Engineer: A helical phenylalanine, one of a pair, stands out in this largely acidic site on a YozE SAM-like domain-containing protein from Bacteroidota.

Target: MDSIVEVLNSIKQRPAMYIGRDSISCLKAFLDGWYFRNPTGVVDTDVMNKFQDWTEKKYSTKSSKSWSDILLYNSQDESKALELFFKDFDEFIDNHKLDG

Starting nanobody: EVQLVESGGGLVQPGGSLRLSCAASGFTSIYRQIAWFRQAPGKEREGVSGIFRVSGRTYYADSVKGRFTISSDNAKNTVYLQMNSLRPEDTAVYYCARASSLTPMTLDPENYKYWGKGTLVTVSS

The two are predicted to dock like this:
Amino acid sequence: MDSIVEVLNSIKQRPAMYIGRDSISCLKAFLDGWYFRNPTGVVDTDVMNKFQDWTEKKYSTKSSKSWSDILLYNSQDESKALELFFKDFDEFIDNHKLDG
Amino acid sequence: EVQLVESGGGLVQPGGSLRLSCAASGFTSIYRQIAWFRQAPGKEREGVSGIFRVSGRTYYADSVKGRFTISSDNAKNTVYLQMNSLRPEDTAVYYCARASSLTPMTLDPENYKYWGKGTLVTVSS
């Protein structure tokens, strides 16, 4: 797996298989660990940085909060925040222009 | 808005080859899978092949493995289906389609939201 987006495709279908529970904090930790295992092998490393910027704008959030903390704050629940993540990420991907 | 336009269909003899093109417009993201489906008269639409353009990962229905090759030119936002060793049972309208959300690599048409109008491939027997 060389794509963060491809991994997210898999996780969305079976969260417990990949991250153990329906939790945005578990997702964040999993993605960080997955990336750091093989950072040079990832073809879309900037996608999460751009998602961070997009999330900050959408929620008018002060700097220093990660996208996972922003969504958790707005949902007040780990599982609801994970659902919100996949909804927001789909919106982001459909509307985001990527450098090519 | 998302638009998909197929081209390259036609009449070909068994054992022949055709190359289909799917020109996409109205989006620039390479993160959504694009797949080819086909529908023969009186049959349900079935998946043929798909591609996750960001990684280059491809997948195929068992019935076309080794004969069909899916590829993309991401700069042109275009996906191709090279069809070799064509058989009469490959006769169908071929559609390209784009995934609607984060979804596994699948040839289930319910996971695809945007569809082209199709291009007819006829393999004469």

With each chain numbered sequentially, how do they meet?

Analyst: The binder's CDR3 sets L102 against that residue, target F86, and its partner F89. In CDR1, Y31 rests on target V5, D44, I93 and L98, while CDR2 faces target E6. The structures are computed rather than measured, as is every judgment of whether a mutation strengthens, weakens or maintains binding.

Engineer: What does I30T do in CDR1?

Analyst: Predicted binding is essentially unchanged. I30 has no stable partner, and the smaller, polar threonine only grazes target G100. The salt bridge from binder R98 to target D94 also drops out. The starting sequence remains the working design.

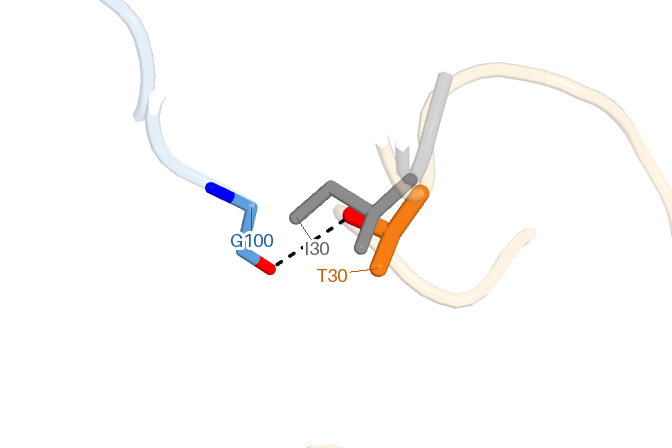
I30T beside target G100, with the old side chain gray, the new one orange and the target's residues blue. Here and below, any dashes link polar atoms that lie close in one sampled model; the text goes by what most predictions agree on, which may be fewer bonds.

Engineer: And Q33P+F52E+M105L, spanning all three CDRs?

Analyst: The predicted effect is negative, and no reliable pose emerges. In the working design, F52 lies against target V5 and E6, while Q33 and M105 just brush target N9 and E6, respectively. Glutamate might repel E6 and proline might strain the backbone, but the causes cannot be separated.

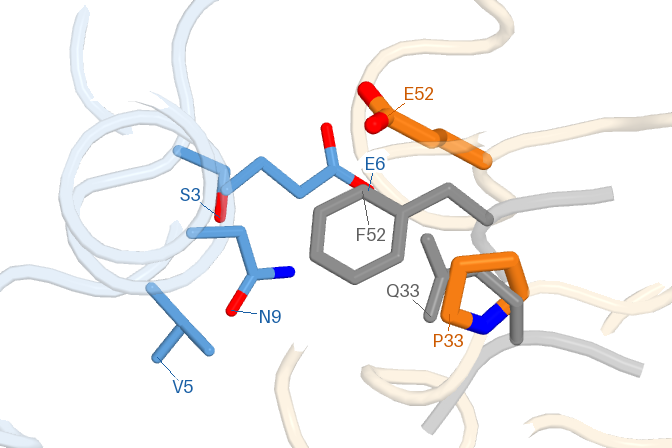
F52E and Q33P with target S3, V5, E6 and N9.

Engineer: What about S55D in CDR2?

Analyst: It is predicted to diminish binding. S55 hydrogen-bonds to target E6, whereas the aspartate design cannot be placed with confidence. Replacing a hydrogen-bond donor with a negative charge beside a glutamate is a likely cause.

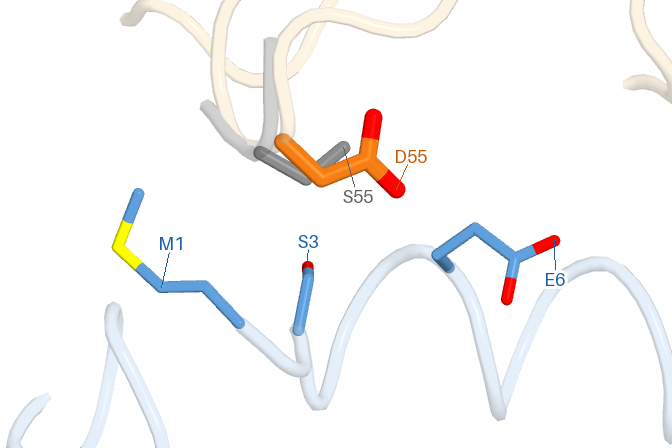
S55D with target M1, S3 and E6.

Engineer: How does R32V fare in CDR1?

Analyst: Predicted binding is improved, and this becomes the working design. R32 forms salt bridges with target D90 and D94, hydrogen-bonds to the D90 backbone and touches I93. Valine keeps only the I93 contact, and binder F52 leaves target V5. However, binder V54, S100 and S101 now meet target D44, D94 and D90, respectively. Removing the long arginine may let the loops sit closer, outweighing the lost charge pairs.

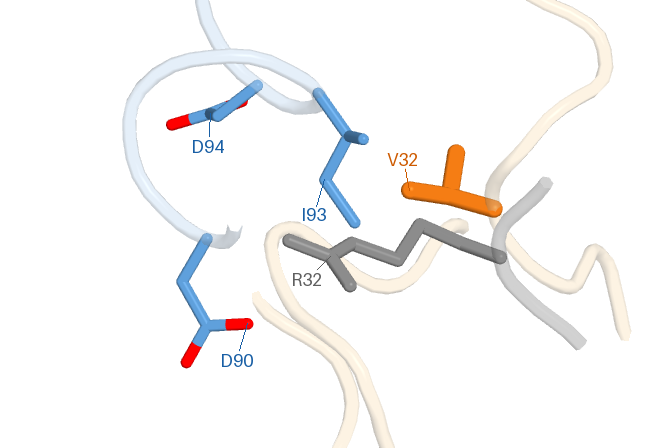
R32V with target D90, I93 and D94.

Engineer: What happens with L102M in CDR3?

Analyst: It is predicted to impair binding. Leucine nestles among target L8, N9, K12, F86, F89 and I93. Methionine keeps the backbone hydrogen bonds to K12 and D90, but trades packing on K12 and I93 for D90. Binder V32 also loses target I93, S100 leaves target D94, and Y114 loses its hydrogen bond there. Branched leucine seems to fit this mostly hydrophobic pocket better.

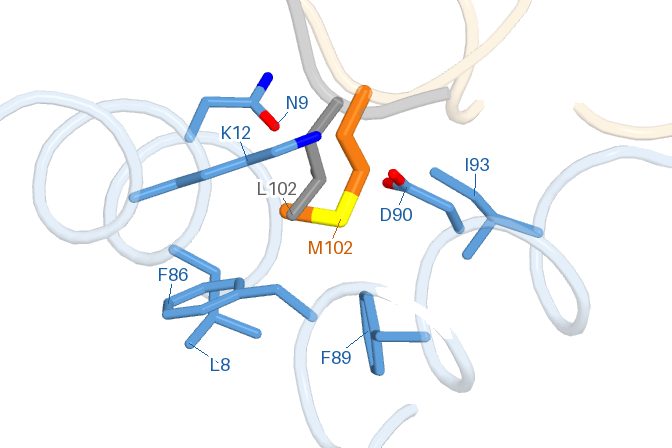
L102M with target L8, N9, K12, F86, F89, D90 and I93.

Engineer: And G26I, at the start of CDR1?

Analyst: Predicted binding is reduced. Glycine has no lasting contact, and isoleucine merely skims target K97. Binder S29, Y31 and V54 gain contacts with the target's I93 backbone, H96 and V43, respectively. But binder L102 loses target I93, and the S100 packing and Y114 hydrogen bond at target D94 disappear. Losing glycine's flexibility may shift the binder at CDR3's expense.

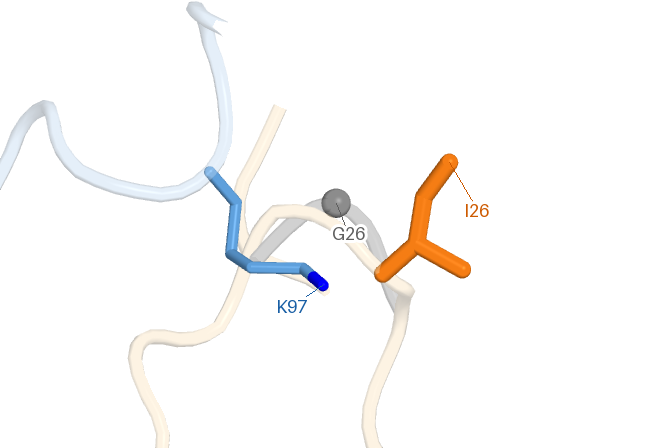
G26I with target K97, the old binder laid onto the new pose.

Engineer: What does L102Y do?

Analyst: It is predicted to be severely damaging, leaving no dependable pose. Tyrosine's rigid ring and hydroxyl are probably too bulky and polar for the space leucine fills beside target F86 and F89.

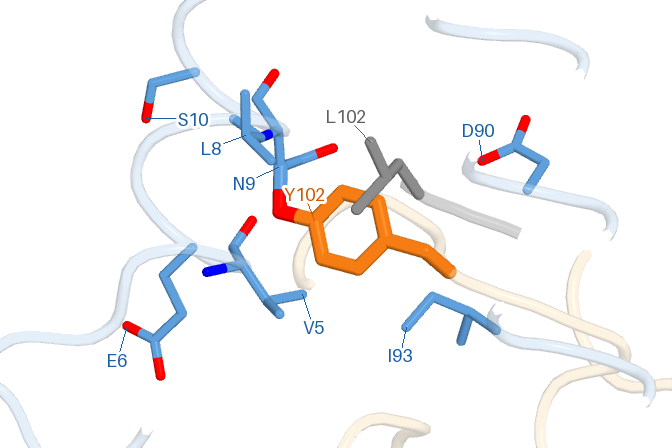
L102Y with target V5, E6, L8, N9, S10, D90 and I93.

Engineer: How about S55N+P104S+Y114W, in CDR2 and CDR3?

Analyst: The predicted effect is strongly negative, with the pose unresolved. In the working design, S55 hydrogen-bonds to target E6, P104 rests on target Q13, and Y114 both touches and hydrogen-bonds to target D94. Serine could loosen the loop, and tryptophan lacks tyrosine's hydroxyl, but no single mutation can be blamed.

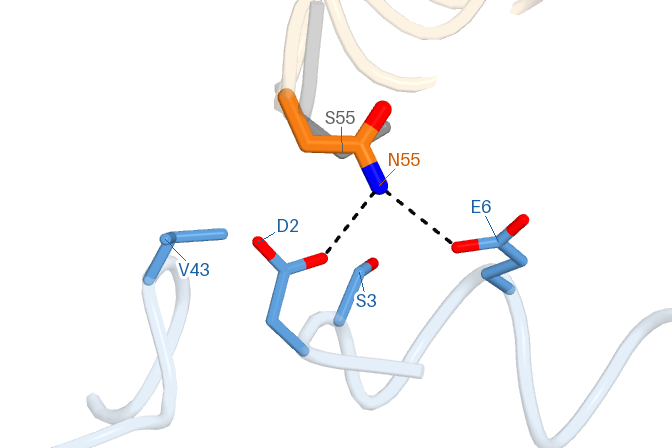
S55N with target D2, S3, E6 and V43.

Engineer: And V32H+F52I, in CDR1 and CDR2?

Analyst: Predicted binding is sharply reduced, and the placement becomes uncertain. V32 normally contacts target I93, and F52 target E6. Histidine may restore unwelcome bulk, or isoleucine's branching near the backbone may fit poorly.

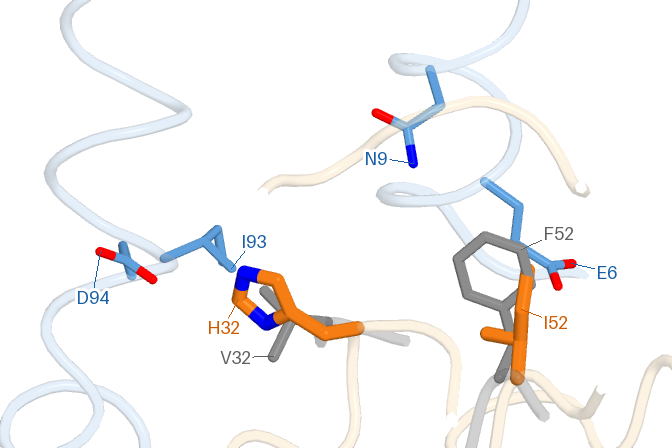
V32H and F52I with target E6, N9, I93 and D94.

Engineer: What comes of T28M+S29L in CDR1?

Analyst: The pair is predicted to impair binding greatly, and yields no trustworthy pose. T28 leans on target L98, while S29 lightly touches target I93 and H96. Larger hydrophobic groups might crowd this edge, though such modest contacts hardly explain so large a drop.

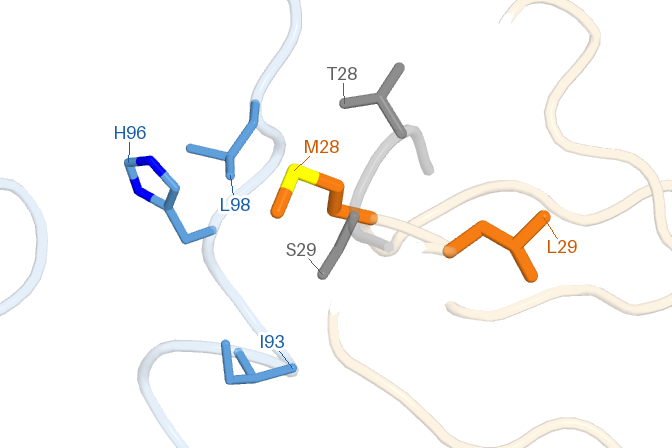
T28M and S29L with target I93, H96 and L98.

Engineer: How does T103V fare in CDR3?

Analyst: It is predicted to be advantageous and joins R32V in the working design. Both residues hydrogen-bond to target N9 through their backbone, and binder F52 now packs against N9 too. Valine keeps threonine's shape with a methyl replacing the hydroxyl, perhaps sparing the cost of burying an unpaired polar group.

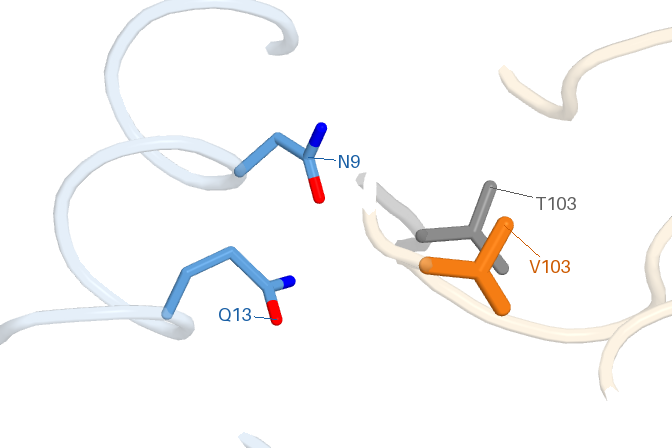
T103V with target N9 and Q13.

Engineer: What about F52L+S55N in CDR2?

Analyst: The predicted effect is positive, so both enter the working design. F52, by now against target V5 and N9, gives way to leucine against E6. N55 preserves serine's hydrogen bond to target E6, adds one to D2 and touches S3. Binder R57 stops packing on E6. A neutral amide can donate hydrogen bonds to both acids, which aspartate cannot. Still, S55N also appears in a set predicted to be damaging, and its own contribution is never isolated.

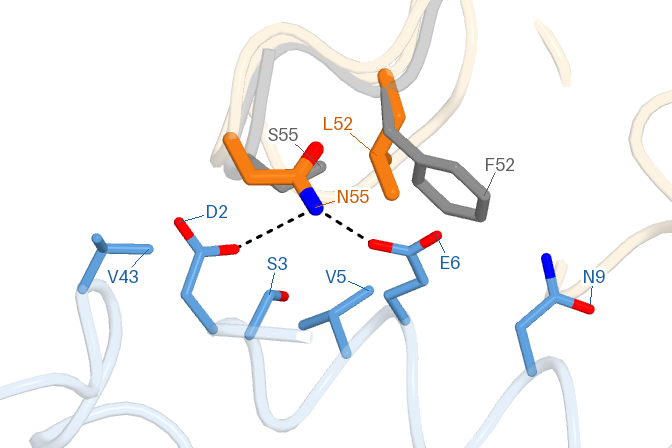
S55N and F52L with target D2, S3, V5, E6, N9 and V43.

Engineer: And R98H in CDR3?

Analyst: It is predicted to diminish binding substantially. Arginine forms a salt bridge with target D94, while the shorter, mostly neutral histidine only grazes target K97. Binder F27, V32 and S100 lose packing on target H96, I93 and D94, respectively, despite new contacts with target K97, E6 and D90. Since the I30T design loses the same bridge without predicted harm, the wider rearrangement probably matters too.

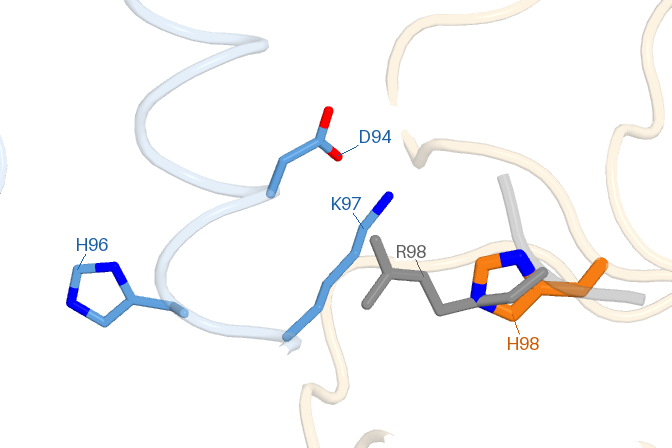
R98H with target D94, H96 and K97.

Engineer: What does S100Y do in that loop?

Analyst: Predicted binding is greatly reduced. Serine fits against target D94, but tyrosine makes only glancing contact with target D90. Binder S101 gains hydrogen bonds to D90 and R57 regains packing on target E6, yet V32 loses target I93 and N55 loses target D2 and S3. The ring may wedge the surfaces out of alignment.

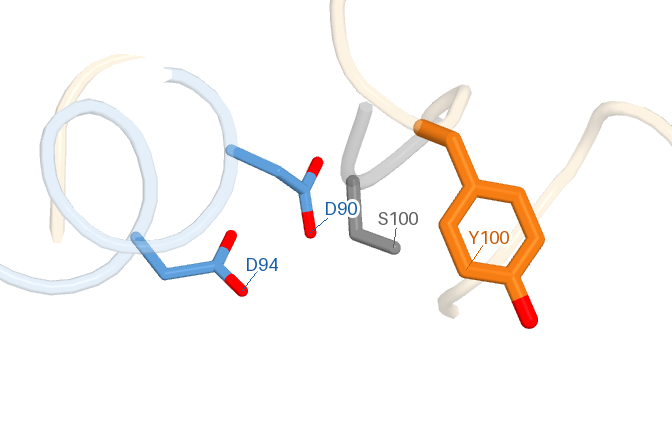
S100Y with target D90 and D94.

Engineer: How about V103Y+Y114D, both in CDR3?

Analyst: They are predicted to be highly damaging, and no credible pose remains. Tyrosine adds bulk where V103's backbone bonds to target N9, while aspartate puts a negative charge where Y114 hydrogen-bonds to target D94. Crowding, repulsion or both could be responsible.

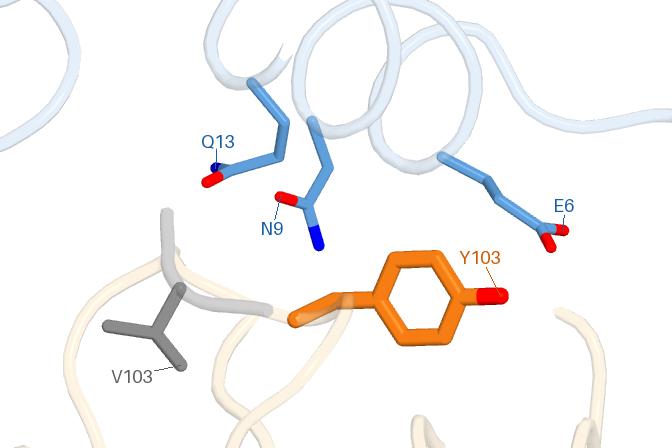
V103Y with target E6, N9 and Q13, the variant laid onto the earlier design's pose.

Engineer: And T28K+I30T+R57K, across CDR1 and CDR2?

Analyst: These are predicted to boost binding and are carried forward. K28, like threonine, only brushes the target's tail. Where I30 has no steady contact, T30 packs on target G100 and hydrogen-bonds to its backbone through both main chain and side chain. Binder S29 pairs backbones with target L98, and Y31 reaches G100. K57 keeps arginine's salt bridge to target E6 and adds packing, while binder M105 leaves E6. Engaging the tail plausibly helps, but I30T alone is predicted to be merely tolerated in the starting design, so the credit belongs to the combination.

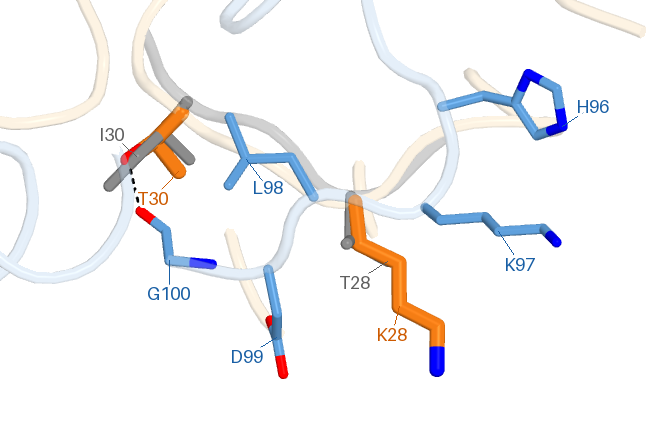
T28K and I30T with target H96, K97, L98, D99 and G100.

Engineer: Which design is best overall?

Analyst: That one, carrying T28K+I30T+R32V+F52L+S55N+R57K+T103V. Its predicted binding is greatly improved over the start, and its interface is confidently modelled.

Final nanobody: EVQLVESGGGLVQPGGSLRLSCAASGFKSTYVQIAWFRQAPGKEREGVSGILRVNGKTYYADSVKGRFTISSDNAKNTVYLQMNSLRPEDTAVYYCARASSLVPMTLDPENYKYWGKGTLVTVSS

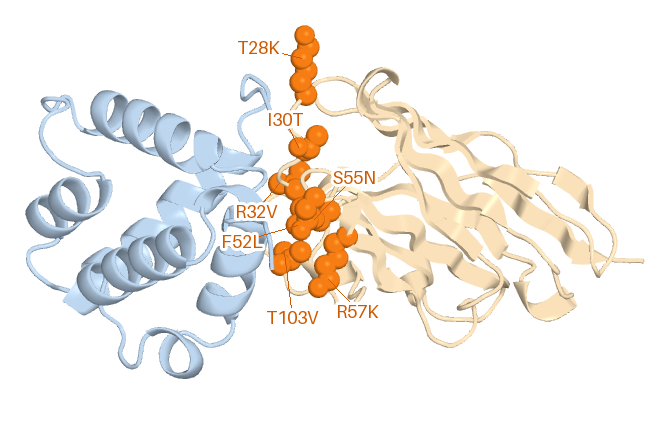
The whole final complex, target pale blue and binder pale orange, with side chains that differ from the start as orange spheres.

Engineer: So what does this target want from a binder?

Analyst: The predictions favor leucine at binder position 102, in the pocket around target F86 and F89, with valine at 103 and a compact hydrophobic residue at 32 against target I93. Around target D94, they favor arginine at binder position 98 and a small residue at 100, accompanied by K113's salt bridge and Y114's hydrogen bond.

At target D2 and E6, the favored combination is binder L52, the neutral donor N55 and the positive K57. Along the target's tail, it is small polar residues at binder positions 29 and 30, with Y31 packing alongside.

The predictions disfavor acidic side chains facing target acids, aromatic bulk at binder positions 100 and 102, methionine at 102, and isoleucine in place of G26. As R32V suggests, even on this acidic surface a close fit can count for more than extra salt bridges.